User: The target is human coiled-coil-helix-coiled-coil-helix domain-containing protein 7 (CHCHD7).

Target sequence: MPSVTQRLRDPDINPCLSESDASTRCLDENNYDRERCSTYFLRYKNCRRFWNSIVMQRRKNGVKPFMPTAAERDEILRAVGNMPY

Starting antibody Fv, numbered sequentially along each chain: VH: EVQLVESGAEVKKPGSSVKVSCKASGGTFYDYAISWVRQAPGQGPEWMGGIIPIFGTAKYAPKFQGRVTITADDFAGTVYMELSSLRSEDTAMYYCAREDWSKYFYMDVWGKGTTVTVSS VL: QSVLTQPPSVSAAPGQKVTISCSGSSSNIGSNYVSWYQQLPGTAPKLLIYDNNKRPSGIPDRFSGSKSGTSATLGITGLQTGDEANYYCGTWDRSLSAGVVFGGGTKLTVL

Backbone model:
């Protein structure tokens, strides 16, 4: 079985890797002070919320894979215009 | 209702280690941090450390640095705390407590606790 | 000694009010949000107040919290015998050994 870390490093499971890495770096650099990292945490949560909503829409419409591929994710972000997270 | 369940009570000898588990009854710890807090008889709570399972990082209170290890097994939905080099002063009730890792520190759900007794 | 200082005990009659203080420093209460916990005899602590003055769902409004400078206060009005418990403040301490700190606790007796 892949470890938790391996699963979370797969962008087709977690499309929010750069946001996760930014959050982890902030914690490491600030002696785990969460209050100094709240902006990064919010961006990560917003990223996950956005892609979860896309997955739910694709499930509803029968579009597979339910998590968009890397090319599809780029296309969706371009179509939105402004970064949604 | 979400409940946290610690593993059962343990009696240990000085110098040994104990490993306590914490599992959520209705879910996982993916969106939460887990803290370990102990309370010796007649004393206030004492934070030992915590982990954010999705980031895989843990922070330990200085008093326990070097003796405590907190890990997560996301596959099992379980967080573990291992305390080594036990001594009689480690006799206490041990709690896991949940908090939203993206917010300010407060522990909104507590386990019922488990007793670790260290005696010869 | 606890990093956060609370009176060891307070008491009041049913129906009266009481306040419980929590004194800290600029590295903890002075720069971070405070939470309060109730621990009834033989039970685990339960969250009463978070973010200095907010109540989780299910906590009646007779419990209140406030913070000024490096001190926090828990207020309890309309005291009931069921409020007999130990009360703890907690917060994050930003000092070099950063982590969660708790007060030593205040035993409330309702006479």
């Amino acid at each position: 079985m892949p470890s938790v870390t391996q699963r979370l490093r797969d962008p087709d499971i977690n499309p929010c890797l750069s946001e996760s890495d930014a959050s982890t770096r902030c914690l490491d650099e600030n002696n785990y002070d969460r209050e100094r990292c709240s902006t990064y945490f919010l961006r990560y949560k917003n990223c996950r919320r956005f892609w979860n909503s896309i997955v739910m829409q694709r499930r509803k419409n029968g579009v597979k894979p339910f998590m968009p591929t890397a090319a599809e994710r780029d296309e969706i972000l371009r179509a939105v215009g402004n970064m949604p997270y | 209702e979400v409940q946290l369940v610690e593993s059962g009570a343990e009696v240990k000898k000085p110098g040994s280690s104990v490993k306590v588990s914490c599992k959520a009854s209705g879910g996982t710890f993916y969106d939460y941090a887990i803290s370990w807090v102990r309370q010796a008889p007649g004393q206030g709570p004492e934070w030992m450390g915590g982990i954010i399972p999705i980031f895989g990082t843990a922070k330990y209170a200085p008093k326990f640095q070097g003796r405590v290890t907190i890990t997560a097994d996301d596959f099992a939905g379980t967080v573990y705390m291992e305390l080594s080099s036990l001594r009689s002063e480690d006799t206490a009730m041990y709690y896991c407590a949940r908090e939203d890792w993206s917010k300010y520190f407060y522990m909104d759900v507590w386990g019922k606790g488990t007793t670790v007794t260290v005696s010869s | 000694q606890s990093v956060l200082t609370q009176p060891p005990s307070v008491s009041a009659a049913p129906g009266q009010k009481v306040t419980i203080s929590c004194s800290g420093s600029s590295s903890n209460i002075g720069s971070n949000y405070v939470s309060w916990y109730q621990q009834l005899p033989g039970t685990a602590p339960k969250l009463l107040i978070y973010d200095n003055n907010k109540r989780p769902s299910g906590i009646p409004d007779r419990f209140s919290g406030s913070k000024s400078g490096t001190s926090a206060t828990l207020g309890i009005t309309g005291l009931q015998t069921g409020d007999e418990a130990n009360y703890y403040c907690g917060t994050w301490d930003r000092s070099l050994s950063a982590g969660v700190v708790f007060g030593g606790g205040t035993k409330l007796t309702v006479l």

Advisor: All structures and outcomes here are computational predictions assessed at the interface, not measurements.

User: The starting design has no reliable pose. Does VH Y30S/I52L/F105Y with VL S31N/N32Y undermine its prospects?

Advisor: No, predicted binding improves, making this the incumbent. VH Tyr105 hydrogen-bonds to target Arg34 and the target Tyr32 backbone, and VL Tyr32 to target Asp33. These tyrosines may anchor the pose, though neither is isolated.

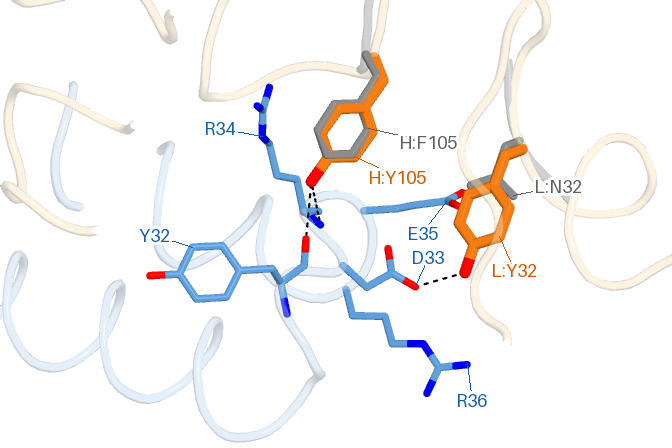
VH F105Y and VL N32Y near target Tyr32 through Arg36, with old side chains gray, new ones orange and target residues blue. Each close-up shows one of several predicted models, with close polar atoms joined by dashes; the text goes by what most predictions agree on, which may be fewer bonds.

User: Summarise the consequence of VH G50M/P62Q/Y105F with VL Y32N/S35N. Of the replaced residues, only those two tyrosines contact the target.

Advisor: Enhanced binding is predicted, and this becomes the incumbent. In a shifted pose, VH Met50 and Phe105 lie against target Tyr32, while VL Asn32 hydrogen-bonds to target Asn31. Nonpolar cover for the target's ring may help.

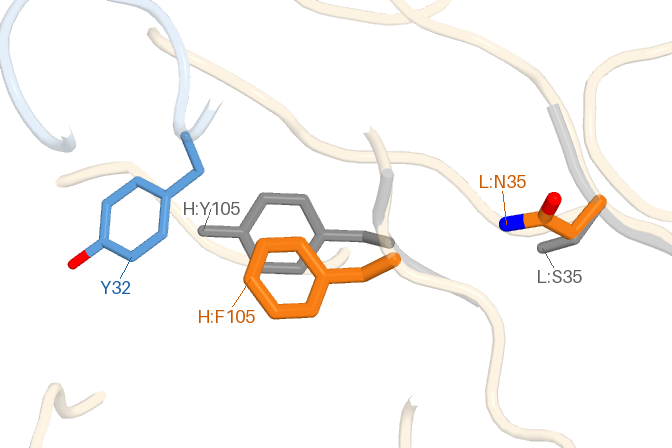
VH Y105F and VL S35N with target Tyr32, the old binder overlaid on the new pose.

User: Is VH T57K/Y104W with VL N35H beneficial? VH Thr57 and Tyr104 graze target Thr24 and Asn31, respectively.

Advisor: No, it is computed to be inconsequential, so the incumbent stays. VH Lys57 forms a salt bridge with target Asp28, but VL Trp92 leaves target Tyr32, perhaps offsetting that gain.

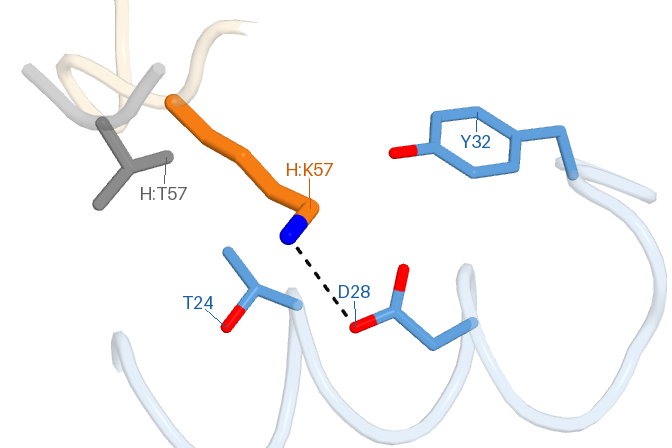
VH T57K near target Thr24, Asp28 and Tyr32.

User: Would VH F105Y alone be expected to bind less well than the incumbent? The phenylalanine rests against target Tyr32.

Advisor: Yes, weaker binding is predicted, so it is dropped. The tyrosine regains its hydrogen bonds, but the pose shifts and VH Ala72 and Asp74 lose target Val4, which may cost more.

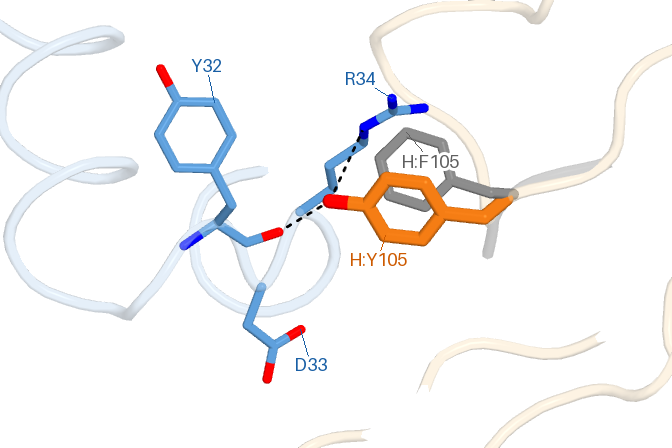
VH F105Y near target Tyr32, Asp33 and Arg34, with the old binder overlaid.

User: Does VH F105Y undermine the incumbent when joined by VL N35S/S97N, at two positions without steady contacts?

Advisor: Yes, the prediction is worse, and the incumbent holds. VH Tyr105 hydrogen-bonds along target Asp33 through Glu35, but another shift sacrifices the target Val4 contacts, possibly the same penalty.

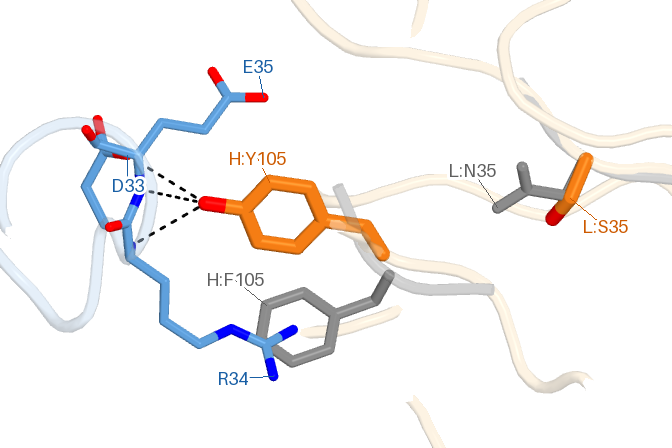
VH F105Y and VL N35S with target Asp33 through Glu35, the old binder overlaid.

User: Summarise the effect of VH L52I/F105Y with VL N31R. VH Leu52 brushes target Leu27 and Tyr32, and VL Asn31 brushes target Asn31.

Advisor: Enhanced binding is expected, giving a new incumbent. The pose moves, and VH Tyr105 hydrogen-bonds to the backbone of target Tyr32 and Arg34. VH Thr57 and Lys59 gain bonds to target Tyr32 and Asn31, respectively. This network may outweigh repulsion between VL Arg31 and target Arg36.

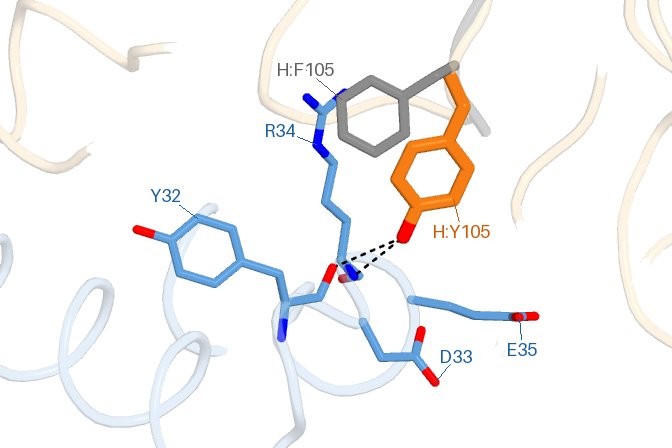
VH F105Y near target Tyr32 through Glu35, with the old binder overlaid.

User: Can VH Y106G with VL R31N/N35Y be regarded as beneficial? Their only steady interaction is that repulsion.

Advisor: No, modelled binding is comparable, and the incumbent remains. The repulsion disappears, but so do hydrogen bonds from VH Trp101, Tyr104 and Tyr105, plausibly cancelling the relief.

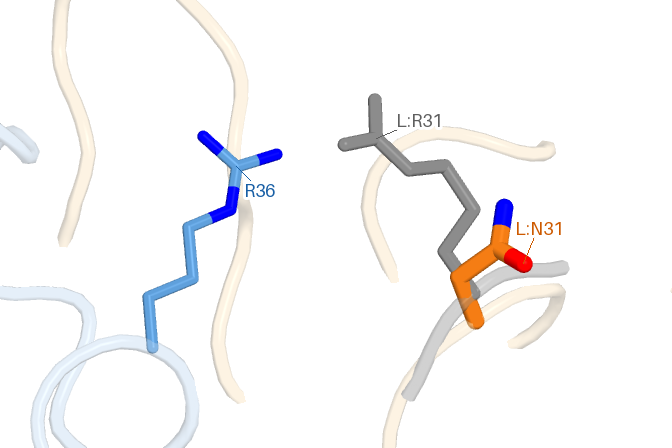
VL R31N beside target Arg36.

User: Would VH F55Y/K59I/Y104N with VL A98N be expected to bind less well? VH Phe55 nestles among target Ser20, Ser23, Phe41 and Tyr44. VH Lys59 engages target Asn31 and Tyr32, and VH Tyr104 engages target Glu35.

Advisor: Yes, far weaker binding is predicted, and the variant is discarded. No dependable pose emerges. Disturbing several contact points together could explain that, but no single substitution can be blamed.

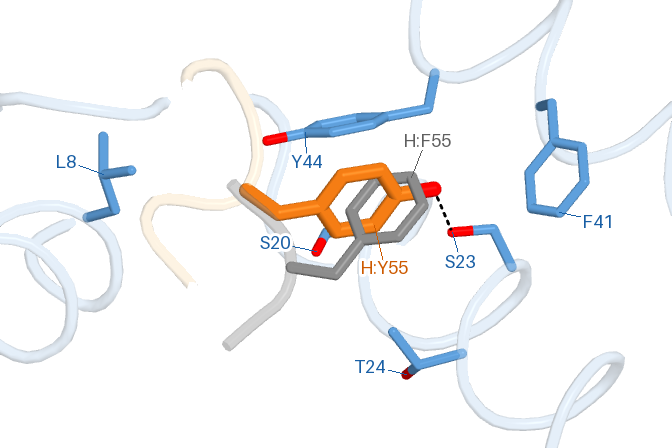
VH F55Y among target Ser20, Ser23, Phe41 and Tyr44.

User: Does VH I52M/I54Y/Y104N/Y105D undermine the incumbent? The isoleucines meet target Leu27 and Tyr44, while the tyrosines hold target Tyr32, Arg34 and Glu35.

Advisor: Yes, predicted binding falls sharply, so it is set aside. VH Met52 and Tyr54 add packing, but VH Asn104 and Asp105 merely skim target Arg34. Short polar side chains probably cannot replace the rings, even with a complementary charge.

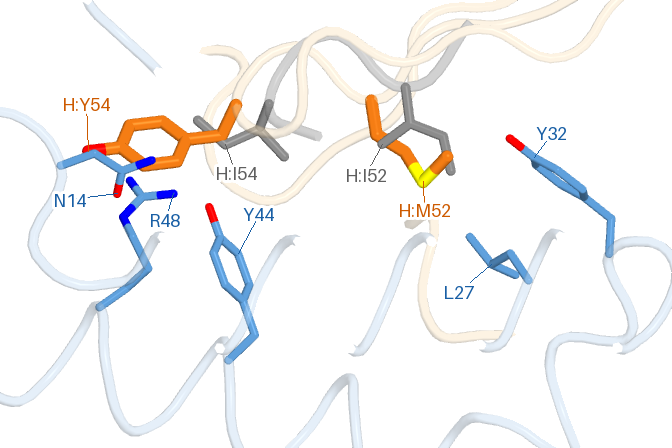
VH I52M/I54Y near target Leu27, Tyr32, Tyr44 and Arg48.

User: Summarise the consequence of VH G27Y/G56D/S102T with VL N35H. VH Gly56 grazes target Leu8, and VH Ser102 hydrogen-bonds to target Lys45.

Advisor: Slightly enhanced binding is predicted, and this becomes the incumbent. VH Asp56 hydrogen-bonds to target Thr5, and VH Thr102 leans on target Phe41, perhaps just outweighing the hydrogen bonds lost. The other two substitutions make no lasting contact.

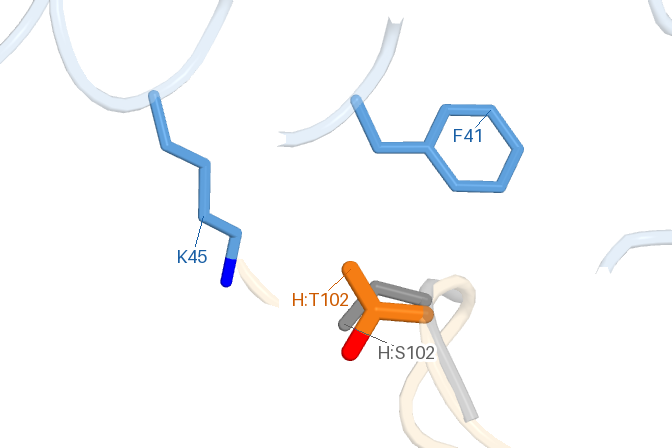
VH S102T near target Phe41 and Lys45.

User: Is VH Y27G/T102S/K103Y beneficial? It reverses two of those substitutions and replaces a lysine whose backbone bonds to target Arg34.

Advisor: No, it is computed to be highly detrimental and is not kept. VH Ser102 regains target Lys45, but VH Tyr103 lacks the backbone bond. A disturbed loop around target Arg34 is a plausible cause.

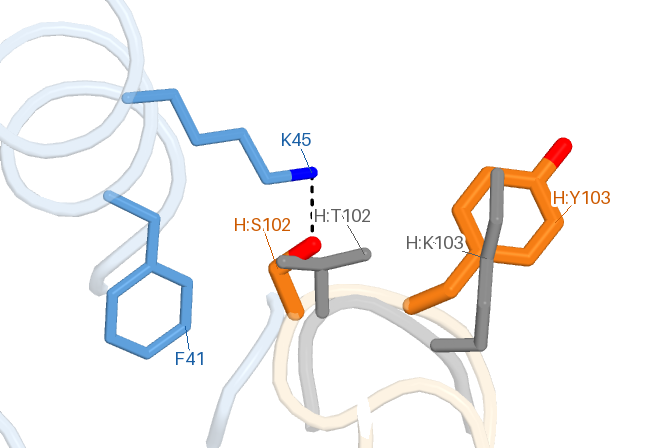
VH T102S/K103Y with target Phe41 and Lys45.

User: Would VH Y105D with VL R94K/A98Y be expected to bind less well? VH Tyr105 holds target Tyr32 and Arg34, VL Arg94 pairs with target Asp33 and Glu35, and VL Ala98 brushes target Asn31.

Advisor: Yes, far weaker binding is expected, leaving the incumbent in place. No credible pose remains. Losing the ring while altering the salt bridges may unseat the target loop.

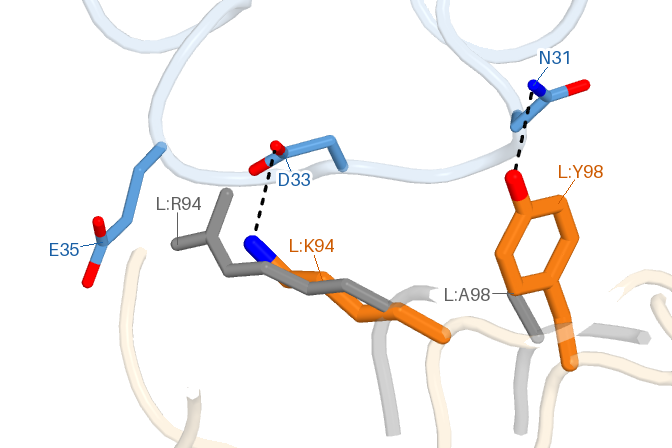
VL R94K/A98Y near target Asn31, Asp33 and Glu35.

User: Does VH T57K/T102S undermine the incumbent? VH Thr57 contacts target Thr24 and Tyr32, and VH Thr102 contacts target Phe41.

Advisor: No, it keeps pace in the prediction, without displacing the incumbent. VH Lys57 pairs with target Asp28, and VH Ser102 bonds to target Lys45. Reduced packing against target Phe41 may balance these gains.

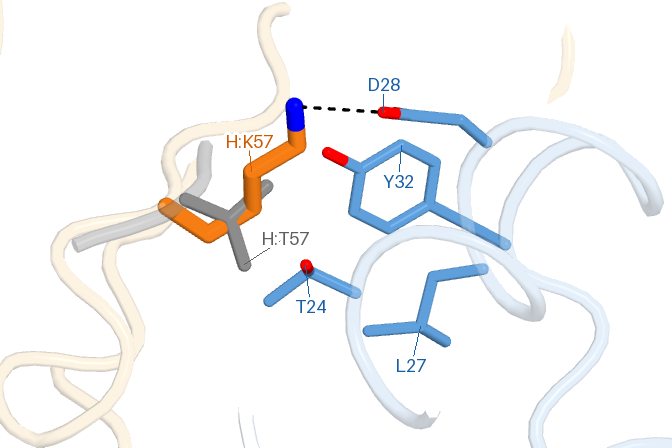
VH T57K with target Thr24, Leu27, Asp28 and Tyr32.

User: Summarise the effect of VH Y104W. The tyrosine lies against target Glu35.

Advisor: Greatly reduced binding is predicted, so the tyrosine stays. No reliable pose is found, suggesting that the larger indole fits poorly here. It was tolerated earlier alongside other substitutions, in a pose where this position hardly reached the target.

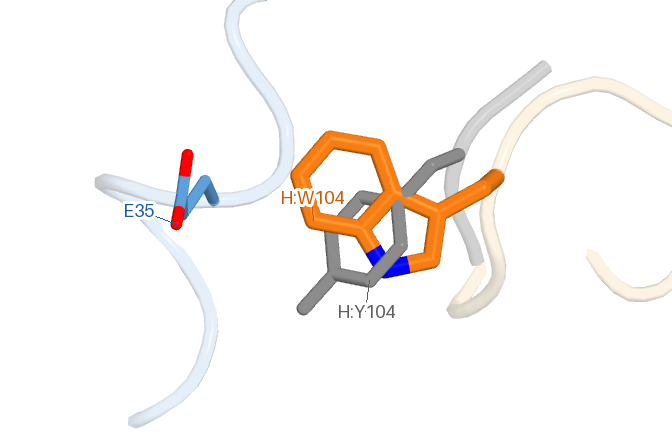
VH Y104W beside target Glu35.

User: Can VH T57K alone be regarded as beneficial? The threonine touches target Thr24 and hydrogen-bonds to target Tyr32.

Advisor: Yes, it is modelled as beneficial and becomes the incumbent. The lysine runs along both residues and forms a salt bridge with target Asp28, so its length and charge probably both help. Accompanying substitutions or a different pose may have masked this benefit earlier.

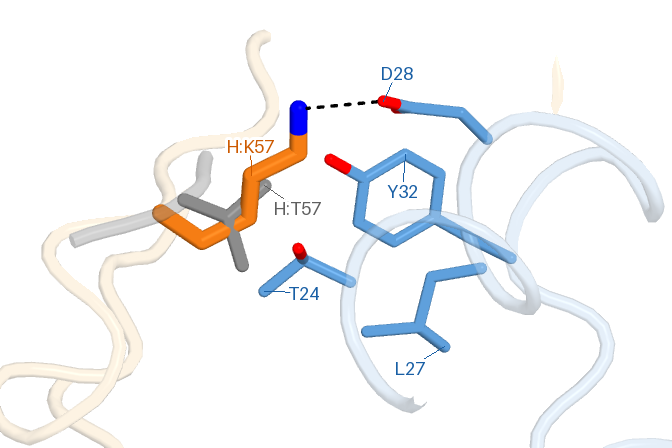
VH T57K among target Thr24, Leu27, Asp28 and Tyr32.

User: Would VH Y105F be expected to bind less well than the incumbent? The tyrosine rests on target Arg34 and hydrogen-bonds to it and to the target Tyr32 backbone.

Advisor: Yes, weaker binding is predicted, and the incumbent stands. Phenylalanine keeps the packing but loses the hydrogen bonds. The hydroxyl appears valuable in this pose, although the earlier pose favored phenylalanine.

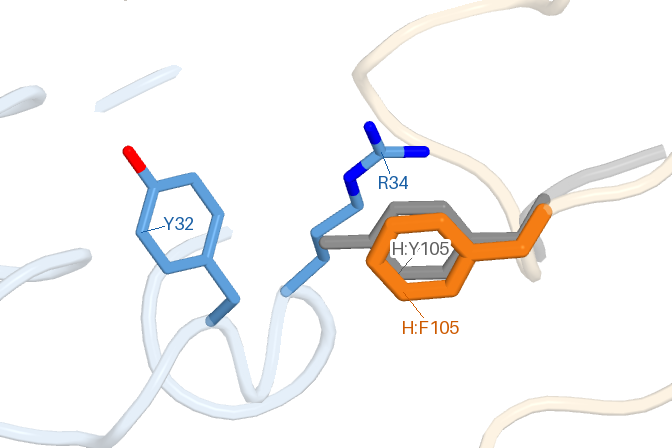
VH Y105F near target Tyr32 and Arg34.

User: Which design is best overall, and what does this target want from a binder?

Advisor: The variant that adds VH T57K alone is best, with a confidently modelled interface and far better predicted binding than the start.

Its sequence: VH: EVQLVESGAEVKKPGSSVKVSCKASGYTFSDYAISWVRQAPGQGPEWMGMIIPIFDKAKYAQKFQGRVTITADDFAGTVYMELSSLRSEDTAMYYCAREDWTKYYYMDVWGKGTTVTVSS VL: QSVLTQPPSVSAAPGQKVTISCSGSSSNIGRNYVHWYQQLPGTAPKLLIYDNNKRPSGIPDRFSGSKSGTSATLGITGLQTGDEANYYCGTWDRSLSAGVVFGGGTKLTVL

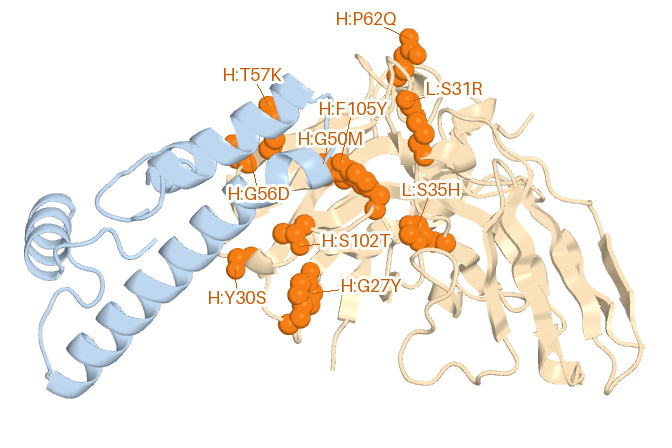
The final complex, with the target pale blue, the binder pale orange and side chains that differ from the start as orange spheres.

The predictions favor enclosing target Asn31 through Glu35. Target Arg34 takes a salt bridge from VH Glu99, backbone hydrogen bonds from VH Asp100, Trp101 and Lys103, and both packing and a hydrogen bond from VH Tyr105. Beside it, VH Tyr104 covers target Glu35, and positively charged VL Arg94 pairs with target Asp33. Long or aromatic side chains at VH Met50, VH Lys59 and VL Trp92 surround target Tyr32.

On the helices, the predictions favor hydrophobic VH Ile54, Phe55 and Trp101 around target Tyr44, and a long cationic side chain at VH 57 reaching target Asp28. Single substitutions support VH Lys57, Tyr104 and Tyr105 in this pose; the other preferences are inferred from contacts or grouped changes.

In the same pose, the predictions disfavor tryptophan at VH 104 and phenylalanine at VH 105. Less certainly, they also disfavor short polar residues at either position and tyrosine at VH 103. Because the preference at VH 105 reverses between poses, a substitution needs reassessing whenever the binder shifts.